A surface rich in aromatic and aliphatic side chains, with charged groups scattered among them, poses a problem of balance: a binder must cover the nonpolar patches without leaving polar groups buried and unpaired. The Hsp90 activator of Acidomonas methanolica, modelled here from what may be a single domain, presented such a surface to a nanobody. All structures and effects described were computed, and none was confirmed by experiment.

Target sequence: MHERSATILIKAPHTVVWDALTSPSQIERYFFGTKLTTDWLIDSPMTFRGDYQGKTYEDRGTVLTFDPPTGLSYSYWSSFSGTEDLPATRLIIRYVLERFLHELNR

Starting nanobody: QVQLVESGGGLVQPGGSLRLSCAASGFTFIFALMNWYRQVPGQGLEWVTSIPMFRPPTYADSVKGRFTVSRDNPKSTVSLQMNSLKPEDTGVYYCMAESKFLKPTKHWGQGTQVTVSS

Modelled complex:
């Protein structure tokens, strides 16, 4: 079992990035019409519903951490994975937003 | 800035195999729909395959069963395994990324040549 991570610099305010990661309407816009249902409360369920290739799907998650506007994590199971939805078959997805001040007010 | 760099092209005999790779940088790879296109001599640009995040890939009818696309989100790479190659698969293969995350984007690589000939 290995943790994998990637880092990228995004030239946008961190609040804009946070909205894109957490807002159901944003997720629907960029993630193939997927409708996220969540209250972002720790240990509460998440559902990701939509249509892909003419078939309805429901992926599932659980909120693990939620520290607006800088960090969140959740478990994720895809109905396309070919696996049963069990703790061992879920991915853990974590986002950490770091704010970089490259220029002082000058 | 944004880069997509394809590799793995070459000359192969009919029935042979090649594995193409696309190394991506400078954008939010995990939210992108990753695509392979090819430019076949004498024809326009032809869609080959797409692979979204967390969803099965899709393929053009002409390559189904012979080509397999995969992505490695932490490494920001897409691979195209091409088996049972035919002369009509000859062309320049392009990796293309498109995303609606934050602002809509579309980025193309420079291409890698695949030649299938005896």
């Amino acid at each position: 079992m290995h943790e994998r991570s990637a880092t990228i610099l995004i030239k946008a305010p961190h609040t804009v990035v946070w909205d894109a990661l957490t807002s159901p309407s944003q997720i629907e816009r960029y993630f193939f019409g997927t409708k996220l249902t969540t209250d972002w409360l720790i240990d509460s369920p998440m559902t990701f519903r939509g249509d892909y290739q003419g078939k309805t799907y429901e992926d599932r998650g659980t909120v693990l951490t939620f520290d607006p506007p800088t960090g969140l994590s959740y478990s994720y199971w895809s109905s396309f994975s070919g696996t049963e939805d069990l703790p061992a078959t879920r991915l853990i997805i974590r986002y950490v937003l770091e704010r970089f001040l490259h220029e002082l007010n000058r | 800035q944004v880069q997509l760099v394809e590799s793995g092209g070459g000359l192969v005999q009919p029935g042979g195999s090649l594995r193409l790779s696309c190394a991506a940088s400078g954008f939010t790879f995990i939210f992108a729909l990753m695509n392979w296109y090819r430019q076949v001599p004498g024809q326009g640009l032809e869609w080959v395959t797409s692979i979204p995040m967390f969803r099965p890939p899709t393929y053009a009818d002409s390559v189904k069963g012979r080509f397999t696309v995969s992505r490695d989100n932490p490494k920001s790479t897409v691979s195209l395994q091409m088996n049972s190659l035919k002369p009509e698969d000859t062309g320049v293969y392009y990796c293309m990324a498109e995303s609606k995350f934050l602002k809509p984007t579309k980025h193309w690589g420079q291409g890698t040549q695949v030649t299938v000939s005896s």

Residues are numbered sequentially along each chain, without an antibody numbering scheme. In the starting model, the nanobody's CDR1 and CDR3 loops lay against the target's helical residues, including Leu21 and Tyr30, while CDR2 met the target's Phe31, Phe32, Tyr52 and nearby strands. Each variant was made from, and compared with, the best design so far, called the reference. All mutations were in the nanobody.

Thr28→Ser, in CDR1, left predicted affinity essentially unchanged. Threonine had rested on the target's Ile10, whereas serine only grazed Ile8 and Ile10. The contact made by threonine's methyl group apparently counted for little, and the starting design remained the reference.

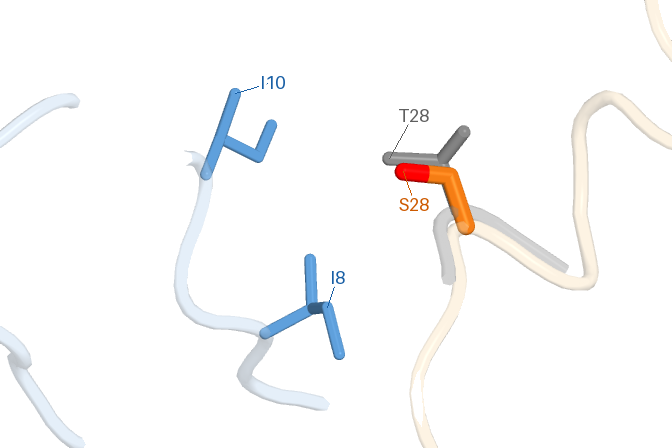
Thr28→Ser beside the target's Ile8 and Ile10, with the old side chain gray, the new one orange and target residues blue. Each close-up shows one of several predicted models, with close polar atoms joined by dashes; the text goes by what most predictions agree on, which may be fewer bonds.

With Phe54→Val, in CDR2, the modelled interface deteriorated. The ring had reached the target's Phe31, Tyr76, Leu91 and Ile93, and its backbone had hydrogen-bonded to Ser78. Valine kept only the contact with Phe31, and was probably too short to fill this hydrophobic pocket.

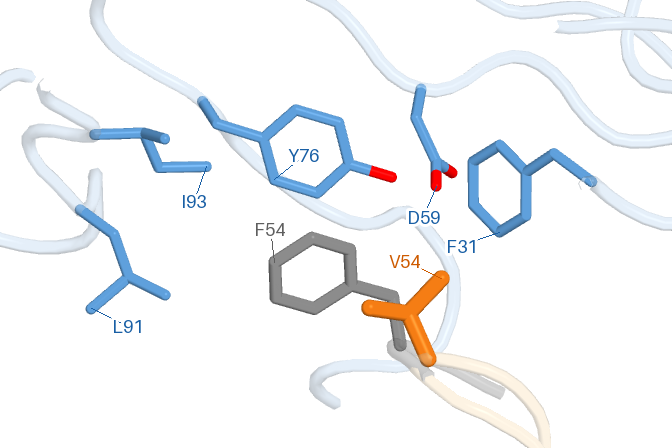
Phe54→Val with the target's Phe31, Asp59, Tyr76, Leu91 and Ile93.

Met53→Pro, one position earlier, raised predicted affinity. Methionine had lain against the target's Phe31 alone; proline met both Phe31 and Phe32, and the nanobody's own Phe31 also gained contact with the target's Phe31. A compact, rigid ring plausibly suited these aromatic faces and steadied the loop. This variant became the reference.

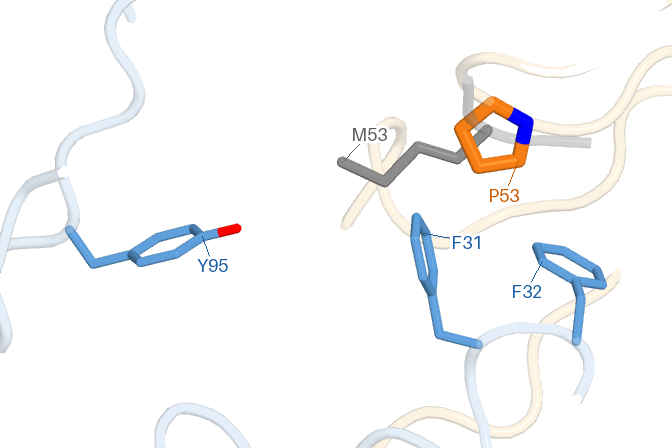
Met53→Pro with the target's Phe31, Phe32 and Tyr95.

Predicted affinity fell with Lys100→Ile, in CDR3. Isoleucine preserved the backbone hydrogen bond to the target's Arg29 and the packing on Tyr30, and even added contact with Arg29. The contacts therefore did not explain the loss, although a branched, nonpolar side chain may have been ill suited to this spot.

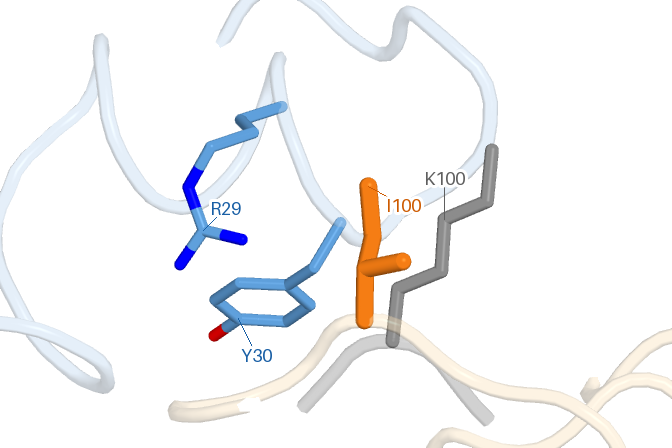
Lys100→Ile with the target's Arg29 and Tyr30.

The CDR1 mutation Phe31→Arg caused the modelled interface to deteriorate. Phenylalanine had nestled among the target's Leu21, Tyr30, Phe31 and Tyr95. Arginine kept its packing only on Tyr30 and formed hydrogen bonds to Tyr74 and Tyr95. These evidently failed to repay the lost nonpolar contact and the likely cost of burying a charge.

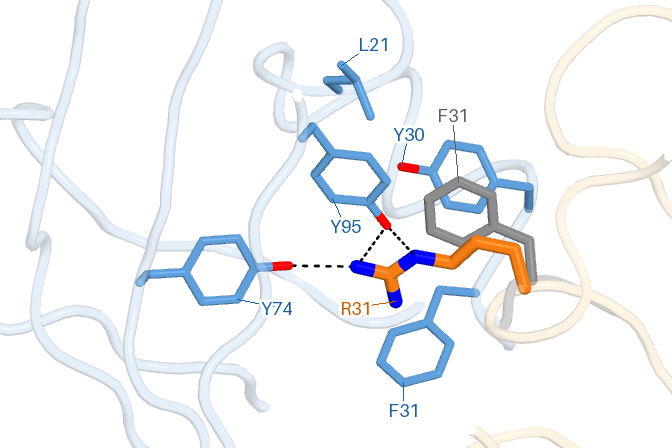
Phe31→Arg with the target's Leu21, Tyr30, Phe31, Tyr74 and Tyr95.

For Arg55→Thr + Leu102→Phe, predicted affinity fell sharply, and the complex could not be modelled with confidence. In the reference, Arg55 of CDR2 had lain along the target's Tyr52, Tyr57 and Phe80, with hydrogen bonds to Thr34 and Tyr57 and a salt bridge to Asp59. Leu102 of CDR3 had touched the target's Val17. Without a reliable pose, the new contacts were unknown, and neither mutation could be singled out.

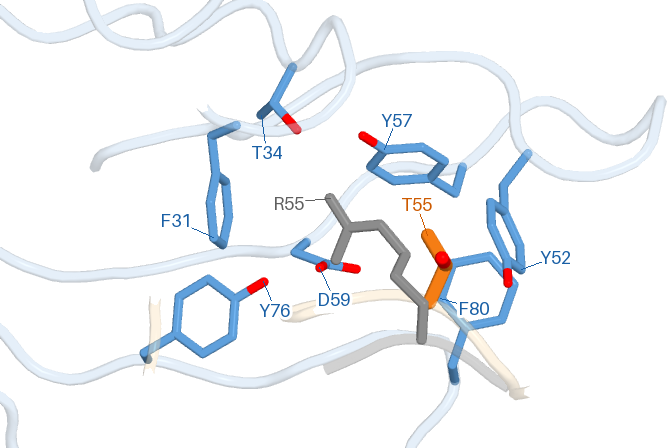
Arg55→Thr, with the variant overlaid on the earlier design's pose, near the target's Thr34, Tyr52, Tyr57, Asp59 and Phe80.

The modelled interface improved with Ile30→Leu + Pro52→Lys. In CDR1, leucine merely brushed the target's Phe31 and Tyr95, as isoleucine had. In CDR2, lysine kept proline's contact with the target's Phe32 but, in this model, lost that with Tyr52. The gain had no clear source in these contacts and could be credited only to the pair, which was carried forward in the new reference.

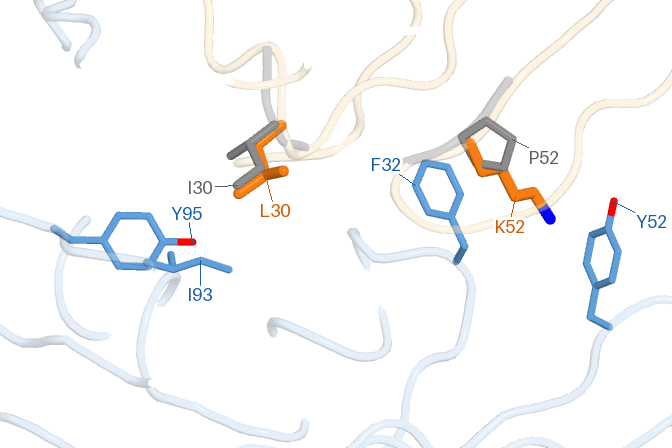
Ile30→Leu + Pro52→Lys with the target's Phe32, Tyr52, Ile93 and Tyr95.

Predicted affinity rose with Thr28→Ile. Threonine by now lay against the target's Ile8, as did its replacement, while the nanobody's Leu30 gained contact with the target's Ile93 and Phe54 with Ser78. Since serine had made no difference earlier, the benefit probably came from a larger nonpolar side chain and a closer fit nearby. The variant became the reference, and in its model Lys52 also reached the target's Tyr52.

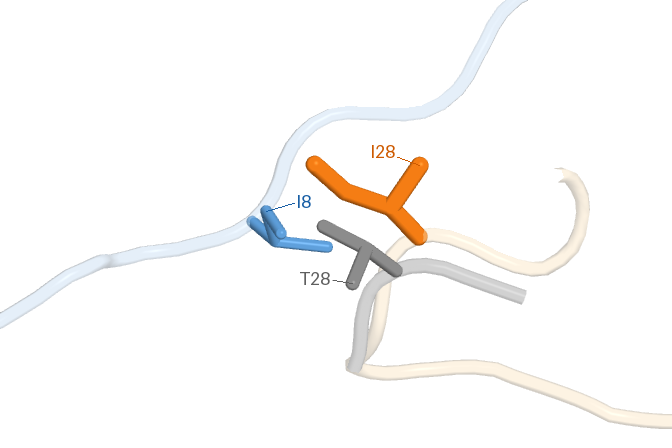
Thr28→Ile beside the target's Ile8.

Phe101→Ile, in CDR3, lowered predicted affinity. The ring had spanned the target's Ala20, Leu21 and Tyr30, but isoleucine reached only Tyr30. The nanobody's Phe31 also lost its hold on the target's Leu21 and Tyr95, which suggested that the two phenylalanines supported each other as one hydrophobic cluster.

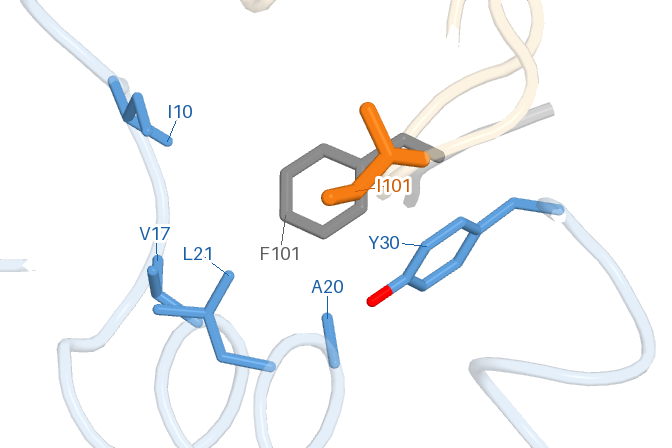
Phe101→Ile with the target's Ile10, Val17, Ala20, Leu21 and Tyr30.

The modelled interface deteriorated with Leu33→Tyr, in CDR1. Both side chains rested on the target's Phe32, so the larger ring found no new partner, and the nanobody's Lys52 lost contact with the target's Tyr52. Tyrosine may have crowded the neighboring loop.

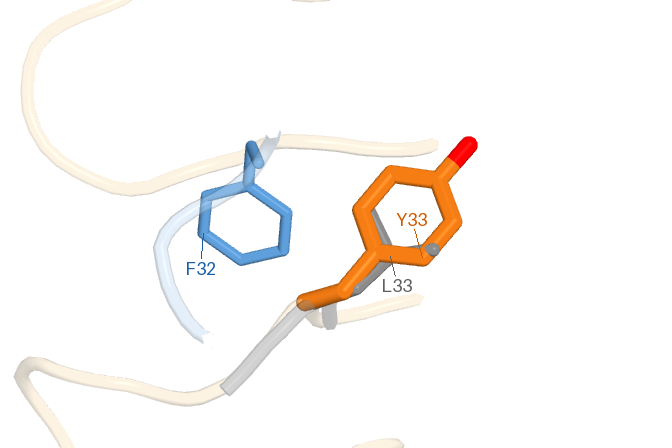
Leu33→Tyr beside the target's Phe32.

Gly26→Trp, at the start of CDR1, brought a fall in predicted affinity. Tryptophan, like glycine, scarcely reached the target's Ile8. The contacts offered no explanation, though the loop may have relied on glycine's backbone freedom.

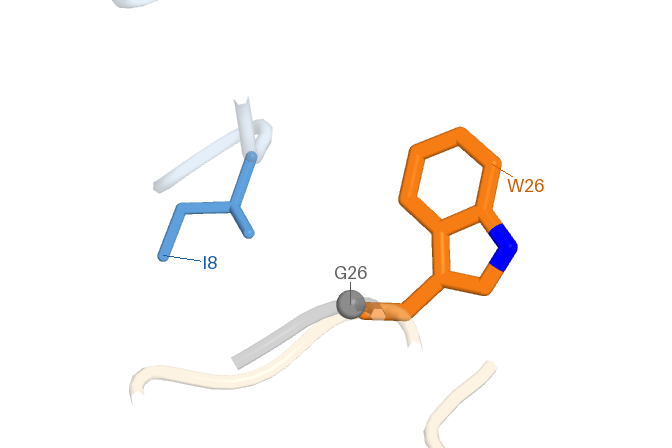
Gly26→Trp beside the target's Ile8.

With Phe101→Gln, the modelled interface deteriorated severely. Glutamine, like isoleucine, kept the target's Tyr30 but gave up Ala20 and Leu21. CDR1 rearranged its contacts, with Ile28 now meeting the target's Leu21 and the nanobody's Phe31 losing Leu21 and Tyr95. A polar amide in this nonpolar cluster probably added a desolvation penalty to the loss of the ring.

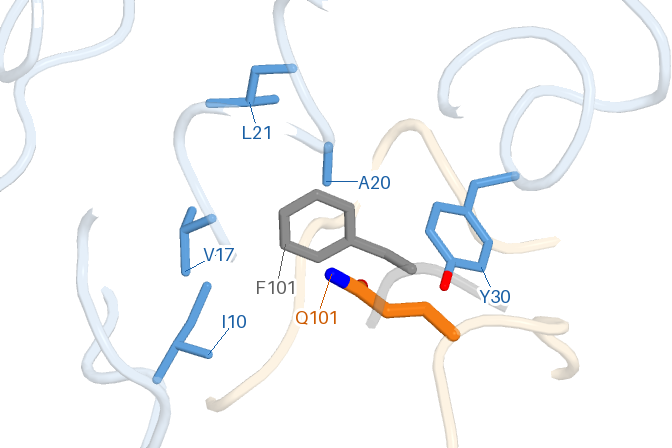
Phe101→Gln with the target's Ile10, Val17, Ala20, Leu21 and Tyr30.

Lys100→Glu left predicted affinity about level, and the reference stood. The backbone hydrogen bond to the target's Arg29 and the packing on Tyr30 both survived the charge reversal. Taken with the isoleucine variant, this suggested that a flexible, polar side chain mattered more here than the sign of its charge.

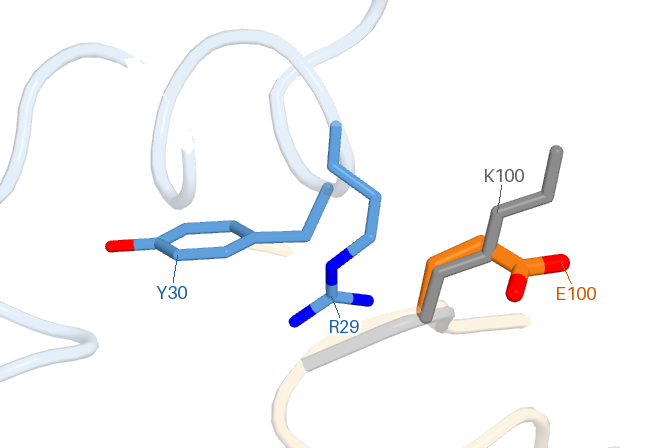
Lys100→Glu with the target's Arg29 and Tyr30.

Predicted affinity fell for Leu33→Lys + Phe101→Val. Lysine retained leucine's contact with the target's Phe32. Valine reached only the target's Tyr30, and the nanobody's Phe31 again came away from Leu21 and Tyr95. The resemblance to Phe101→Ile made the missing ring a likely cause, but the lysine's share could not be separated.

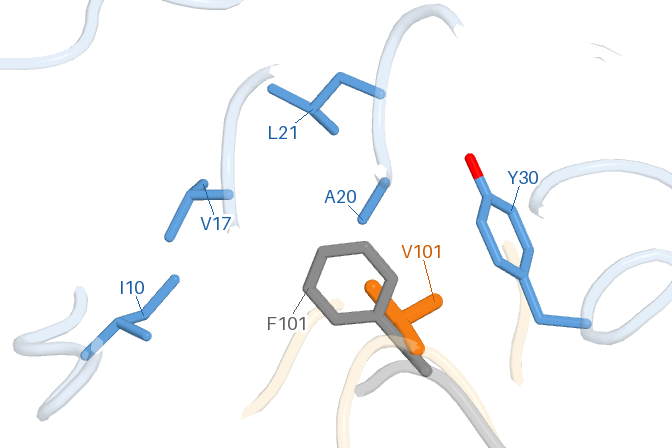
Phe101→Val with the target's Ile10, Val17, Ala20, Leu21 and Tyr30.

Ala32→Phe + Leu102→Phe produced a large fall in predicted affinity. At position 32 of CDR1, either residue only skimmed the target's Phe32. At 102, where leucine now made just glancing contacts, phenylalanine pressed on the target's Ile10, Val16, Val17 and Ala20, while the nanobody's Phe31 lost the target's Phe31. Added contact thus did not ensure a better fit, and either new ring might have strained the loops.

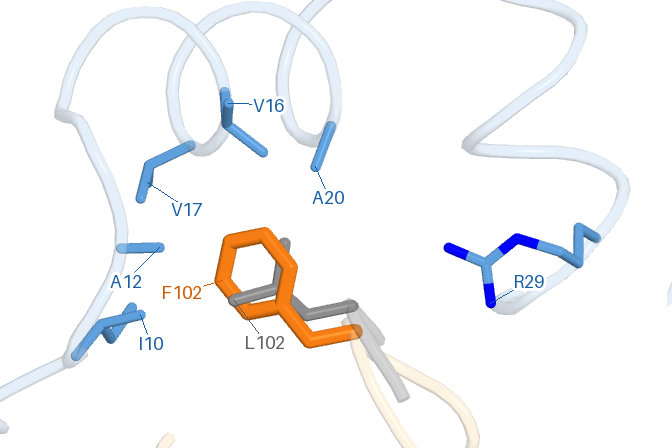
Leu102→Phe with the target's Ile10, Ala12, Val16, Val17, Ala20 and Arg29.

The modelled interface held roughly steady with Arg55→Leu, which was not retained. Leucine gave up the salt bridge to the target's Asp59 and the hydrogen bonds to Tyr57 and Ser78, yet kept the packing on Tyr52, Tyr57 and Phe80. Arginine's value seemed to lie largely in its aliphatic stem, with its polar bonds perhaps only offsetting the cost of shedding water.

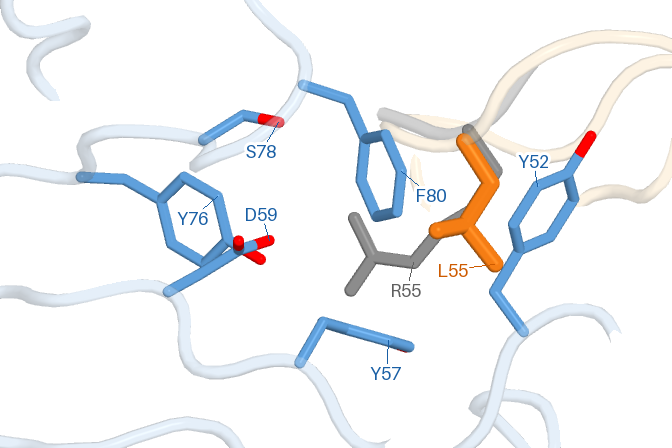
Arg55→Leu with the target's Tyr52, Tyr57, Asp59, Tyr76, Ser78 and Phe80.

Pro56→Ser, in CDR2, made no appreciable difference to predicted affinity and was also set aside. Serine lost proline's packing on the target's Tyr52 and Phe80 but maintained the backbone hydrogen bond to Tyr52. The ring's contacts appeared dispensable.

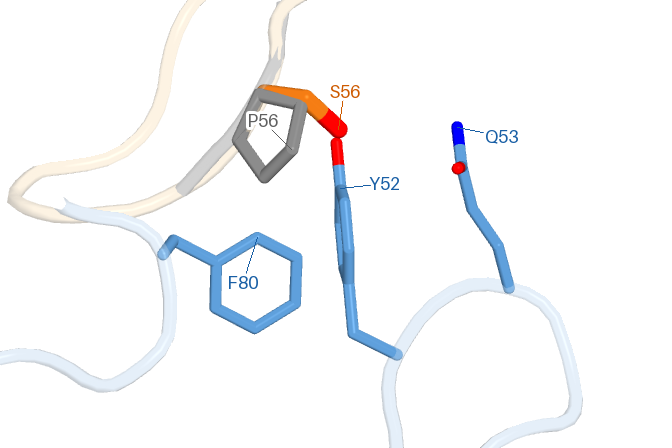
Pro56→Ser with the target's Tyr52, Gln53 and Phe80.

The modelled interface deteriorated markedly with Phe27→Val + Leu102→Trp. Position 27, in CDR1, remained on the fringe of the target's Ile8, and tryptophan exchanged leucine's light contacts for packing on the target's Ala12. Every variant with an aromatic residue at 102 had fared badly, but each carried a second mutation. Here, removing Phe27 might equally have disturbed the shape of CDR1.

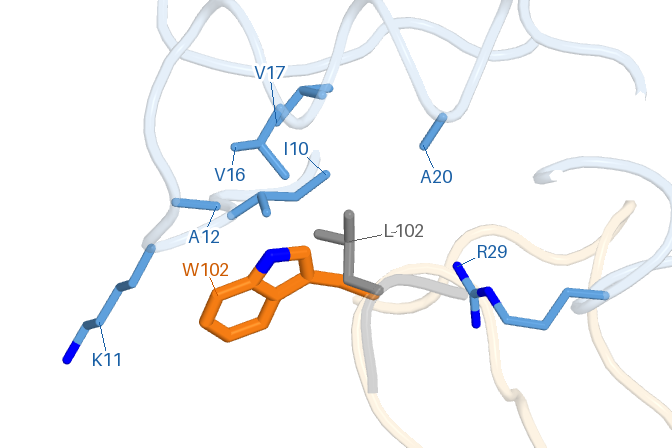
Leu102→Trp with the target's Ile10, Ala12, Val16, Val17, Ala20 and Arg29.

Predicted affinity was little changed by Thr58→Arg, in CDR2, and the reference stayed in place. Both residues made only marginal contact with the target's Tyr52 and Gln53, as would suit a rim position whose side chain was free to face the solvent.

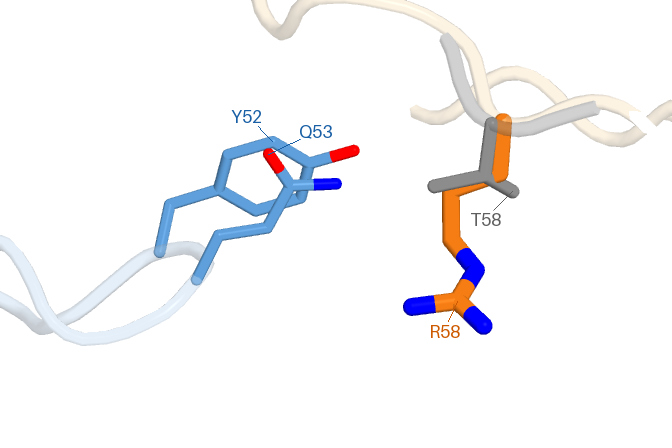
Thr58→Arg with the target's Tyr52 and Gln53.

The best design overall carried Thr28→Ile + Ile30→Leu + Pro52→Lys + Met53→Pro. Its interface was modelled with confidence, and its predicted affinity was far above that of the starting nanobody.

Final nanobody: QVQLVESGGGLVQPGGSLRLSCAASGFIFLFALMNWYRQVPGQGLEWVTSIKPFRPPTYADSVKGRFTVSRDNPKSTVSLQMNSLKPEDTGVYYCMAESKFLKPTKHWGQGTQVTVSS

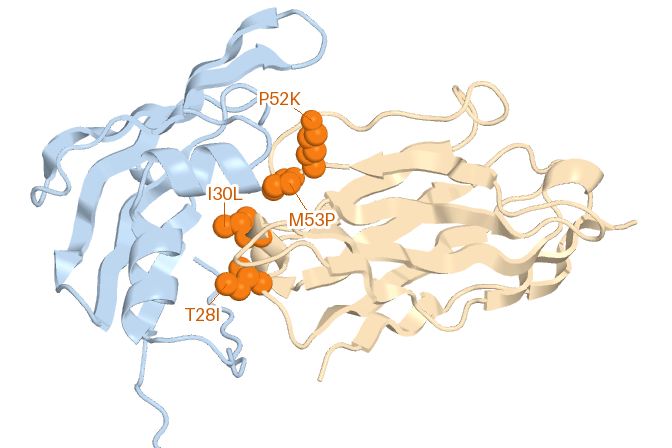
The final complex, with the target pale blue, the nanobody pale orange and the side chains that differ from the start as orange spheres.

Against this target, the predictions favored an interface carried by three phenylalanines of the binder. Phe31 and Phe101 together covered the target's Leu21 and Tyr30, and Phe54 filled the pocket by the target's Phe31, Tyr76 and Leu91. Around them, the models preferred proline at 53 against the target's Phe31 and Phe32, isoleucine at 28 against Ile8, and Leu30 with Lys52 as a pair. Position 55 accepted arginine or leucine, each able to lie along the target's aromatic rings, and position 100 accepted a flexible polar residue of either charge. Positions 56 and 58 tolerated the polar replacements tried.

The predictions argued against smaller side chains at 54 and 101, against charge at 31 and especially against a polar amide at 101. They also disfavored isoleucine at 100, bulky rings at 26 and 33 and, less certainly because it was never tested alone, an aromatic residue at 102.